Researcher: The target is an RCK N-terminal domain-containing protein from Sulfurospirillum: MIIIGHPLIPFKPLYRVMKSEDIKKTKPNSTILIDIKNTKLLLFSKAQNINFALHVNSLKDACLANAIGAKYIIVDKFISKKVQHLATEYLFDSKILLQINSDHDIEKVAKKLIDGVIYKKSIL

The starting nanobody, numbered sequentially along its chain, is: EVQLVESGGGLVQTGDSLRLSCAASGSDISNLAVAWFRQAPGKQRELVARVFSDGSLAYADFAKVRFTISRDTAKQTVYLQMSSLRPEDTAVYYCAVKEGDPLYWGQGTQVTVSS

The two are predicted to dock like this:
């Protein structure tokens, strides 16, 4: 299980990026967070092999995020089970991350077949 | 186009071990997502184990302790090592590879576990 944002596990923060010019301000090989509606930045990032993540709120958007090559698909607890099931059935390369707020949530998630978790505060 | 041939299935007894093989041809599967699924009669197909394209692994709950997925890139073969087999493991086991939009599937190999 992937854990992003826990103090015991080193990670690079996810950087919210709005323009391609701002990618150079992030550390090399870091993952950027892109709004799914930002089609221009998504296409640029895919063409340049830049790692990116998206928040999604629906199964439709989860399918689109995987198809455009997202490294991570970030979901809330309300859709995480359905999205993970879809990702498993179709062998998504994108990994499904449940957004969490506390260590307590890790124990609940450890009993589920989900790819990982991400702390909300690790998104800059 | 990828072609997959499963082998290694058979009739075994409860507690036995069995290794399934999935030989791939037609493409290099070294960096592709690969998986084993199974389907028992009258049930929906379910994931057993998978390898992501980056080499990381995932297992179904029933498989986490007893089954191991591996890949030999030199032989272009995916393996499923099964141990402590139970009658509930009786199914057709399918290998799958993701190359592009459609998954490629083998024809399956039957595993039957008697009590």
């Amino acid at each position: 299980m992937i854990i992003i944002g826990h103090p015991l596990i080193p990670f690079k923060p996810l950087y919210r990026v709005m323009k391609s010019e701002d990618i150079k301000k992030t550390k090399p090989n870091s993952t950027i967070l892109i709004d799914i509606k930002n089609t221009k930045l998504l296409l640029f990032s895919k063409a340049q092999n830049i790692n990116f993540a998206l928040h999604v709120n629906s199964l439709k958007d989860a399918c689109l995020a995987n198809a455009i090559g997202a490294k991570y698909i970030i979901v809330d607890k309300f859709i995480s089970k359905k999205v993970q099931h879809l990702a498993t059935e179709y062998l998504f390369d994108s990994k499904i991350l449940l957004q969490i707020n506390s260590d307590h949530d890790i124990e609940k998630v450890a009993k589920k077949l989900i790819d990982g978790v991400i702390y909300k505060k690790s998104i800059l | 186009e990828v072609q997959l041939v499963e082998s290694g299935g058979g009739l075994v007894q409860t507690g036995d071990s069995l290794r399934l093989s999935c030989a791939a041809s037609g493409s290099d599967i070294s960096n592709l997502a690969v998986a084993w699924f199974r389907q028992a009669p009258g049930k929906q197909r379910e994931l057993v184990a998978r390898v992501f394209s980056d080499g990381s692994l995932a297992y179904a709950d029933f498989a986490k302790v007893r089954f191991t997925i591996s890949r030999d890139t030199a032989k272009q073969t995916v393996y499923l090592q099964m141990s402590s087999l139970r009658p509930e493991d009786t199914a057709v086991y399918y290998c799958a590879v993701k190359e592009g939009d459609p998954l490629y599937w083998g024809q399956g190999t039957q595993v039957t576990v008697s009590s």

Modeller: All structures and binding outcomes here are computed, with no experiment behind them.

Researcher: Could you check whether D54N gives the target a stronger partner than the starting sequence?

Modeller: No, a much weaker one is predicted. Asp54, in the binder's CDR2, forms a salt bridge with Lys95 on a target strand. Asparagine is similar in size but neutral, and the variant has no reliable placement, which suggests the charge matters.

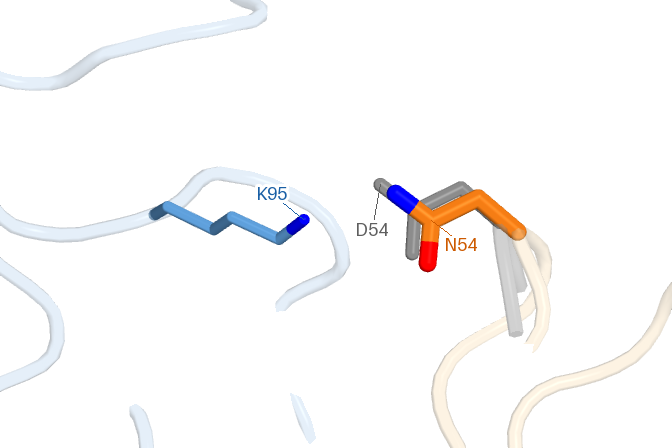
D54N laid onto the earlier pose near target Lys95, with the old side chain gray, the new one orange and target residues blue. The close-ups each come from a single predicted structure, whose polar contacts are dashed; the text follows the consensus of the predictions, so the two can differ.

Researcher: What would you expect K98W/L103W to do to binding, if anything?

Modeller: Probably weaken it greatly. Lys98 and Leu103, in the binder's CDR3, both rest against Leu91 in a target loop. With two tryptophans the pose becomes uncertain. They may crowd that leucine, though neither change can be blamed individually.

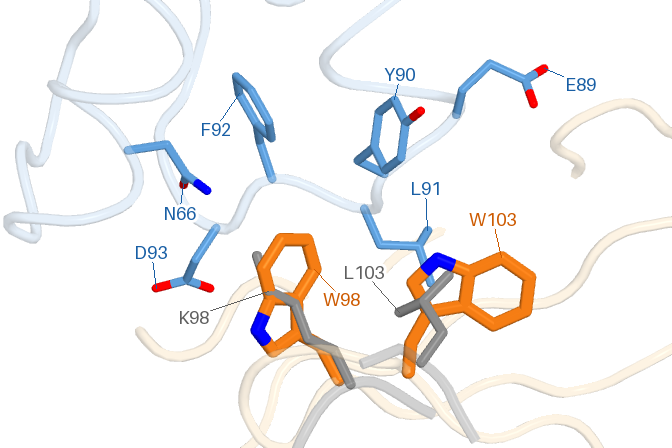
K98W/L103W with target Glu89, Tyr90, Leu91 and Phe92.

Researcher: Does A33H/R50K outperform the parent sequence?

Modeller: No, they are predicted to perform alike. In CDR2, Arg50 lies against target Leu91 and hydrogen-bonds to the backbone of Phe92; Lys50 instead forms a salt bridge with target Asp115. In CDR1, Ala33 only grazes target Leu91 and Asp93, whereas His33 presses against Leu91 and hydrogen-bonds to the Leu91 and Phe92 backbone. The histidine may take over the arginine's job. The parent sequence stays.

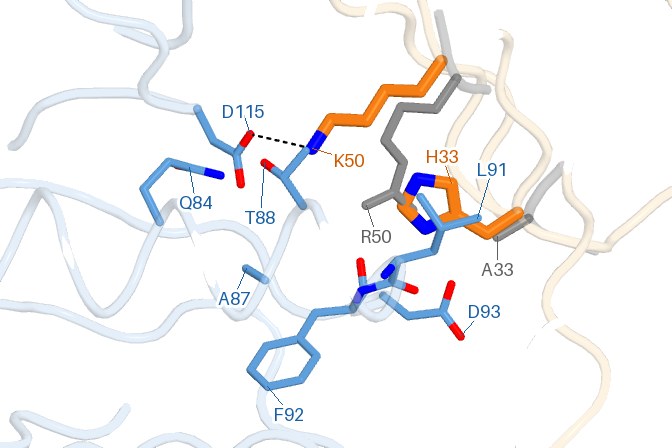
A33H/R50K with target Leu91, Phe92, Asp93 and Asp115.

Researcher: Is D54N/Y59D an improvement or a regression?

Modeller: A large predicted regression, with no trustworthy pose. Binder Asp54 again loses the charge that pairs with target Lys95, and Tyr59, a CDR2 residue brushing target Leu113, becomes acidic. D54N is damaging alone, so this trial says little about position 59.

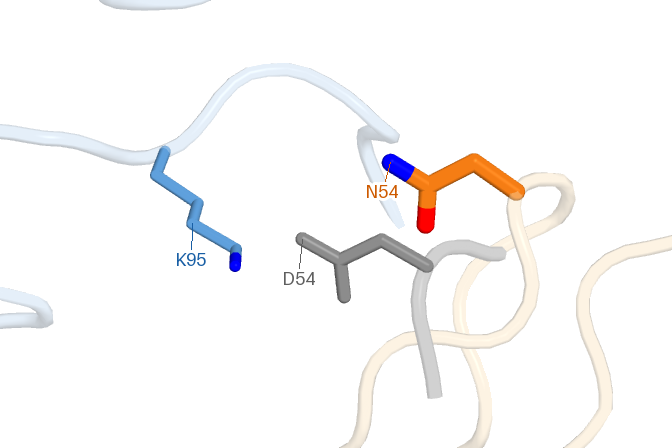
The D54N change beside target Lys95.

Researcher: I only have budget for variants that improve binding. Does R50F qualify?

Modeller: It doesn't; predicted binding falls sharply, and the nanobody has no dependable placement. Phenylalanine could in principle lie against target Leu91, but it cannot donate Arg50's hydrogen bond to the target backbone. Hydrophobic contact alone seems insufficient here.

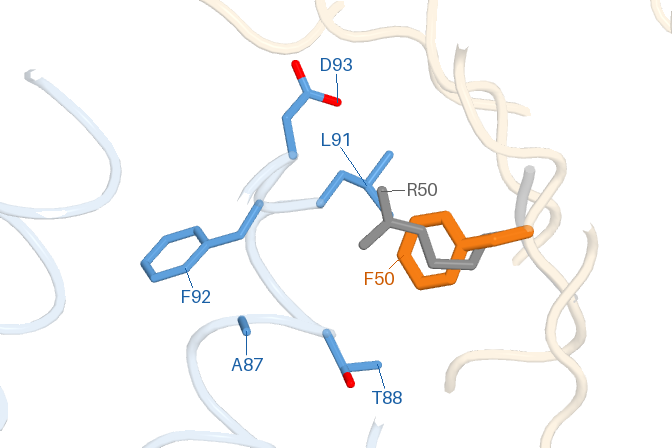
R50F laid onto the earlier pose, near target Leu91 and Phe92.

Researcher: Does L103Q make a stronger partner?

Modeller: No, an equivalent one is predicted, so it isn't kept. Gln103 preserves the leucine's contact with target Leu91 and adds a hydrogen bond to the backbone of Glu89, in a target helix. The cost of taking a polar group out of water may cancel that gain.

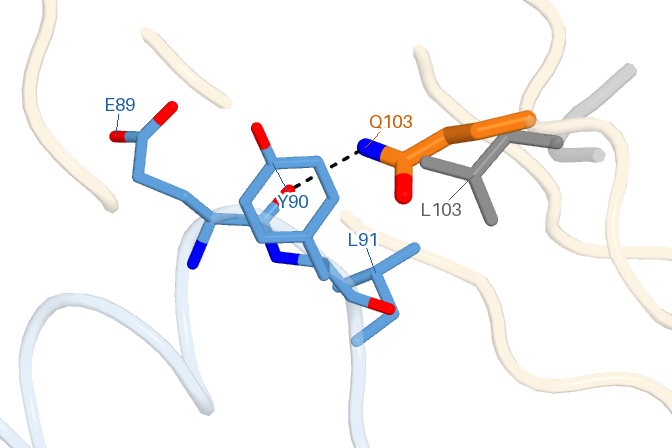
L103Q with target Glu89, Tyr90 and Leu91.

Researcher: What do you expect from A33L/S53V?

Modeller: Probably much weaker binding, with the pose left unresolved. Ser53, in CDR2, hydrogen-bonds to target Asp93, which valine's side chain cannot do. Leu33 also adds hydrophobic bulk near that acidic residue. Either change could be responsible.

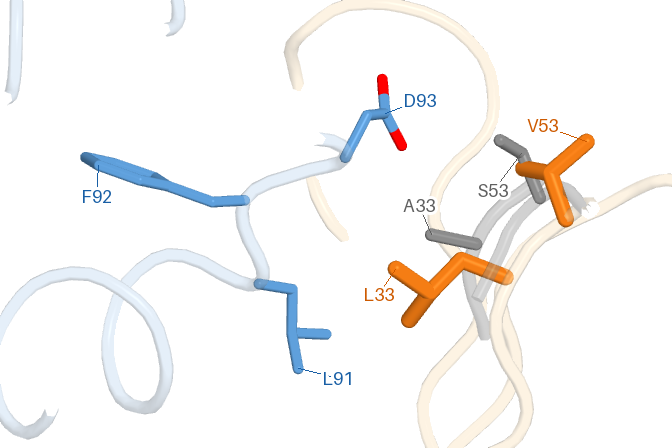
A33L/S53V with target Leu91, Phe92 and Asp93.

Researcher: Does D54E outperform the parent sequence?

Modeller: No, their predicted binding is alike, and Asp54 stays. Glutamate keeps the salt bridge with target Lys95 despite its extra length. Set beside D54N, this suggests that negative charge matters more than exact reach.

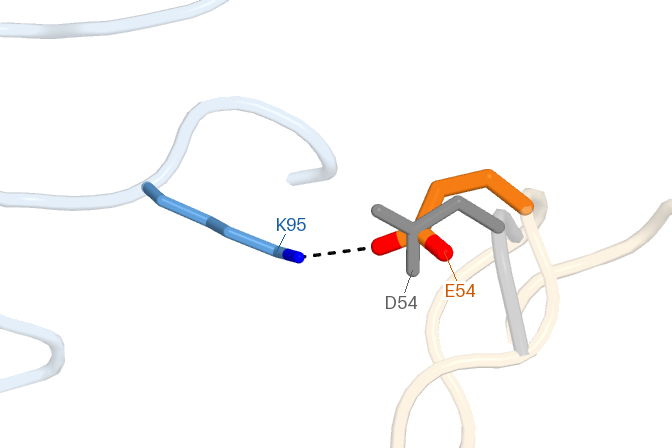
D54E with target Lys95.

Researcher: Is R50F/S53P an improvement or a regression?

Modeller: A severe regression in the predictions, with no clear binding geometry. Phe50 cannot bond to the target's Phe92 backbone, and Pro53 lacks the hydroxyl that meets target Asp93. Proline also constrains a loop, but R50F is harmful enough alone to hide any such effect.

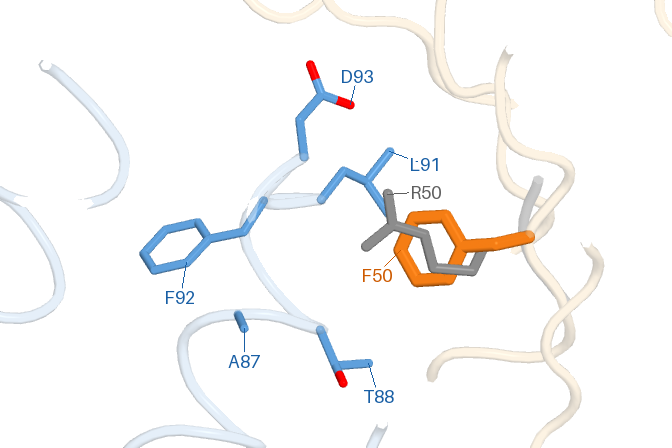
The R50F change laid onto the earlier pose, near target Leu91, Phe92 and Asp93.

Researcher: Does F52E/D54Y qualify for my budget?

Modeller: It doesn't; expected binding drops steeply. In the parent sequence, CDR2 holds target Lys95 with both the Phe52 ring and the Asp54 charge. This variant roughly swaps the aromatic and acidic positions and cannot be placed reliably, so their arrangement probably matters.

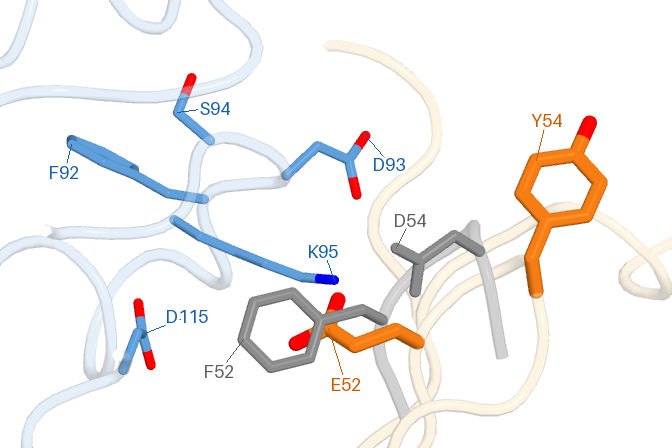
F52E/D54Y laid onto the earlier pose, near target Asp93, Lys95 and Asp115.

Researcher: Could you check whether A33S/L103V gives the target a stronger partner?

Modeller: Yes, a stronger one is predicted, and it becomes the parent sequence. Ser33 skims target Leu91 and Asp93 just as alanine does. Val103 keeps the Leu91 contact and also meets target Tyr90. That broader hydrophobic contact could help, but the two changes arrive together, so neither earns the credit.

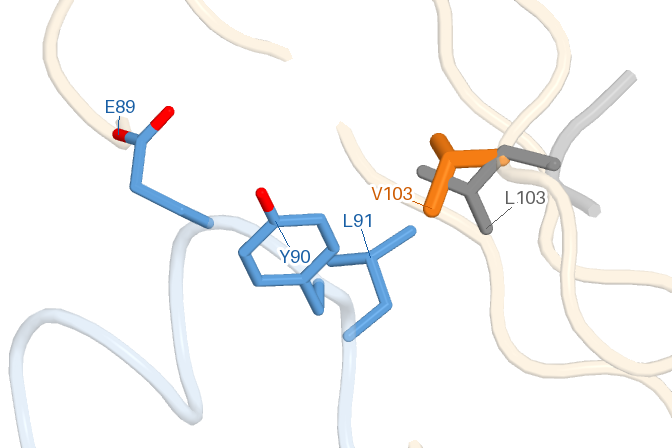
The L103V change with target Glu89, Tyr90 and Leu91.

Researcher: What would S53H/V103W do to binding?

Modeller: Probably weaken it a great deal; no convincing pose emerges. Histidine replaces the small hydroxyl that bonds to target Asp93, and tryptophan replaces the compact valine against target Tyr90 and Leu91. Crowding at either site is plausible.

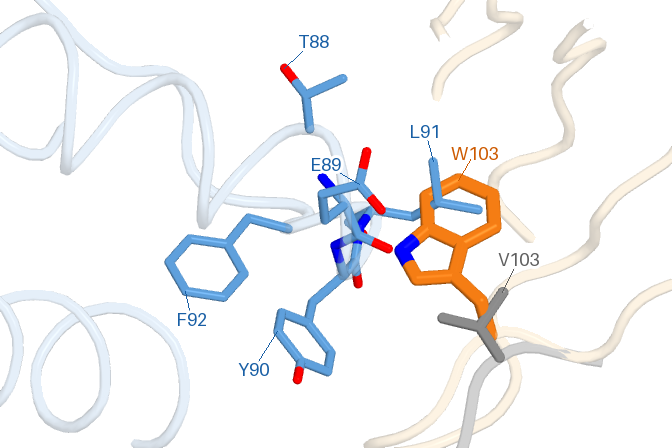
The V103W change laid onto the earlier pose, near target Glu89, Tyr90 and Leu91.

Researcher: Does F52R/V103L outperform the parent sequence?

Modeller: No, it is predicted to underperform badly, and its placement is uncertain. Arg52 puts a positive charge where the phenylalanine ring lies against target Lys95, which could cause repulsion. Leu103 merely restores the starting residue beside target Leu91, so I suspect the arginine, though this trial doesn't isolate it.

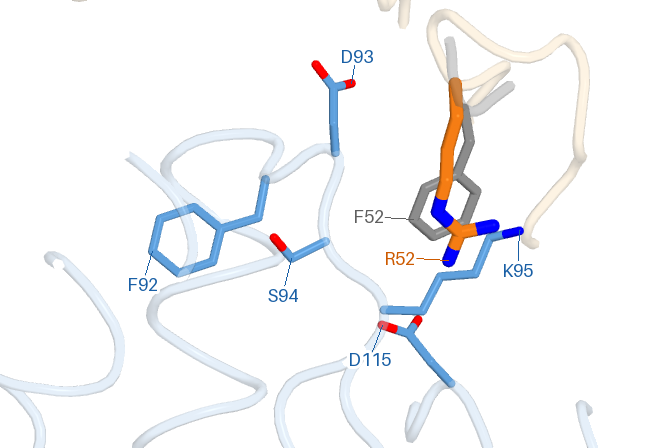
The F52R change with target Asp93, Lys95 and Asp115.

Researcher: Is V97H an improvement or a regression?

Modeller: A predicted regression. At this CDR3 position, valine and histidine both make only glancing contact with target Leu91. The loss appears elsewhere, as binder Ala35 in CDR1 no longer rests against that leucine. The larger histidine may disturb the surface that cradles it.

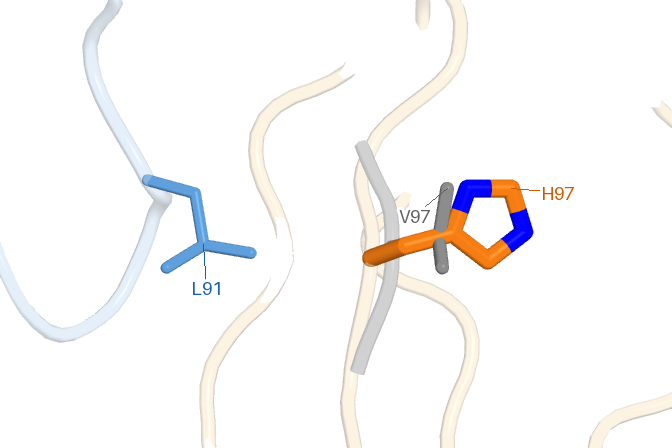
V97H with target Leu91.

Researcher: Does S33D/S53K qualify as a binding improvement?

Modeller: It doesn't; modelled binding goes far down, without a credible pose. Lys53 might seem a good match for target Asp93, but it is much longer than the serine that bonds there. Asp33 also brings a negative charge near that same aspartate. Poor fit, repulsion or both could be at work.

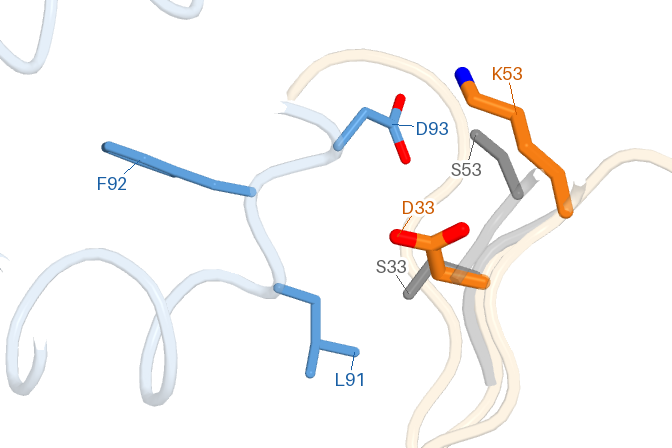
S33D/S53K laid onto the earlier pose, near target Leu91, Phe92 and Asp93.

Researcher: Does R50V make a stronger partner?

Modeller: No, a far weaker one is predicted, with no settled placement. In the current parent sequence, Arg50 lies along target Leu91 and hydrogen-bonds to the backbone of Leu91 and Phe92. Valine has neither the reach nor the polar groups. Like R50F, this suggests the position needs more than a hydrophobic surface.

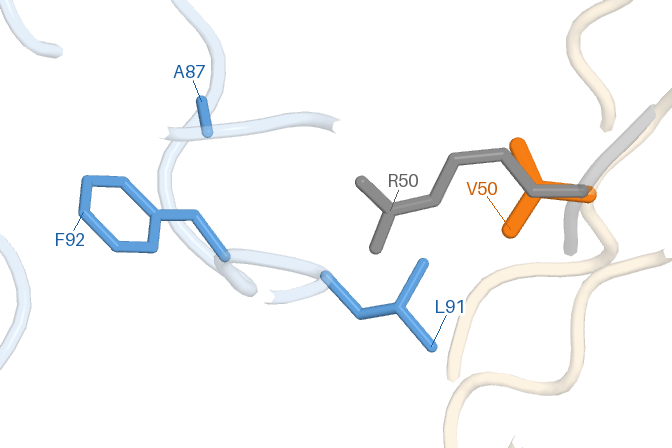
R50V laid onto the earlier pose, near target Ala87, Leu91 and Phe92.

Researcher: What would you expect S56Y to do?

Modeller: Probably strengthen binding, and it is carried into the parent sequence. Ser56, in CDR2, hydrogen-bonds to target Lys95. Tyrosine gives up that bond but lies against Lys95 and Ile2, and hydrogen-bonds to the backbone of Met1 and Ile2 at the target's N-terminus. A ring tipped with a hydroxyl seems to suit this spot, offering both packing and a polar anchor.

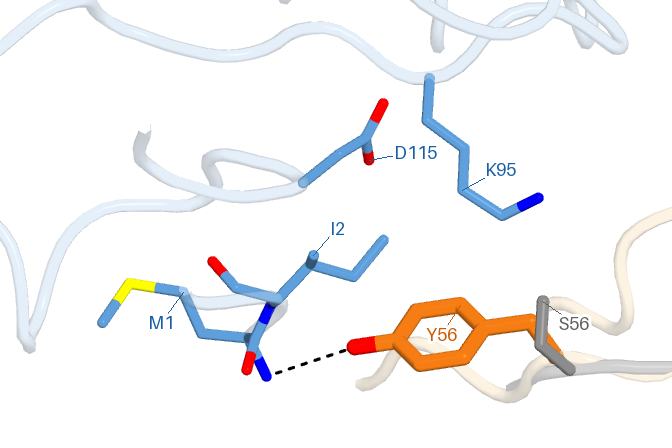
S56Y with target Met1, Ile2 and Lys95.

Researcher: Does V103L outperform the parent sequence?

Modeller: No, the two are predicted to perform alike, so valine stays. Leucine now contacts target Tyr90 and Leu91 just as valine does. This weakens the case that valine explains the gain from A33S/L103V, and adds to the suspicion of Arg52 in F52R/V103L.

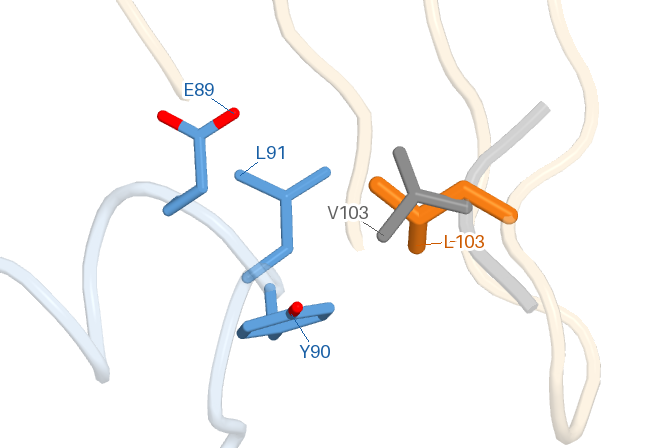
V103L with target Glu89, Tyr90 and Leu91.

Researcher: Is R50K/F52V an improvement or a regression?

Modeller: A large predicted regression, and the pose is unreliable. Lysine replaces the arginine that bonds to the target's Leu91 and Phe92 backbone, while valine removes the ring against target Lys95. Lys50 is tolerated alongside His33, but that histidine is absent here, so either change could be the cause.

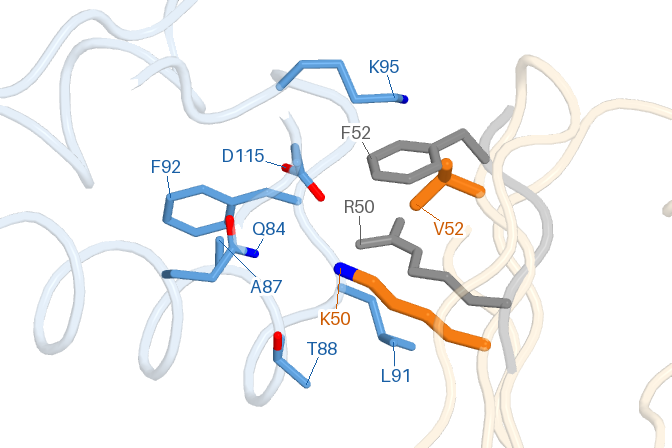
R50K/F52V with target Leu91, Phe92, Lys95 and Asp115.

Researcher: Which design comes out best overall?

Modeller: The one carrying A33S/S56Y/L103V. It is predicted to bind far better than the start, though its modelled interface is only moderately confident. Its sequence is: EVQLVESGGGLVQTGDSLRLSCAASGSDISNLSVAWFRQAPGKQRELVARVFSDGYLAYADFAKVRFTISRDTAKQTVYLQMSSLRPEDTAVYYCAVKEGDPVYWGQGTQVTVSS

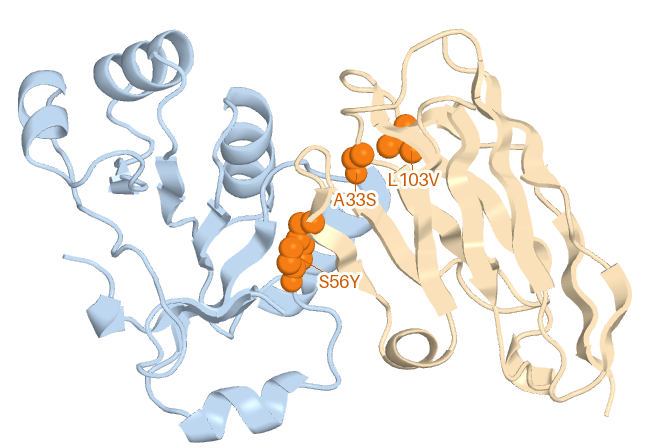
The final complex, with the target pale blue, the binder pale orange and side chains that differ from the start as orange spheres.

Researcher: What does this target want from a binder?

Modeller: The predictions favor a close fit around two target residues, Leu91 and Lys95. Leu91 is cradled by binder Ala35, Phe37, Arg50, Lys98 and Val103, with Arg50 also bonding to the target loop's backbone. Position 103 accepts valine, leucine or glutamine. Lys95 favors an acid at binder position 54, either aspartate or glutamate, together with Phe52 and Tyr56, which extends the interface to the target's N-terminus.

Between those sites, binder Ser53 bonds to target Asp93. The nanobody's framework contributes too: Arg45 pairs with target Glu89, Phe37 and Leu47 meet Thr88, Leu47 also meets Leu113, and Lys64 bonds to the Ala110 backbone. No trial probes those framework positions.

The predictions argue against neutralizing position 54, putting a purely hydrophobic residue at 50, or placing histidine at 97. Every variant that replaces Phe52 or Ser53, or puts tryptophan in CDR3 beside Leu91, also fares badly, although each carries a second change. What they favor is keeping the charge pair and the backbone hydrogen bonds, avoiding large rings in CDR3 near Leu91, and adding contact at the edge of the site, as Tyr56 does.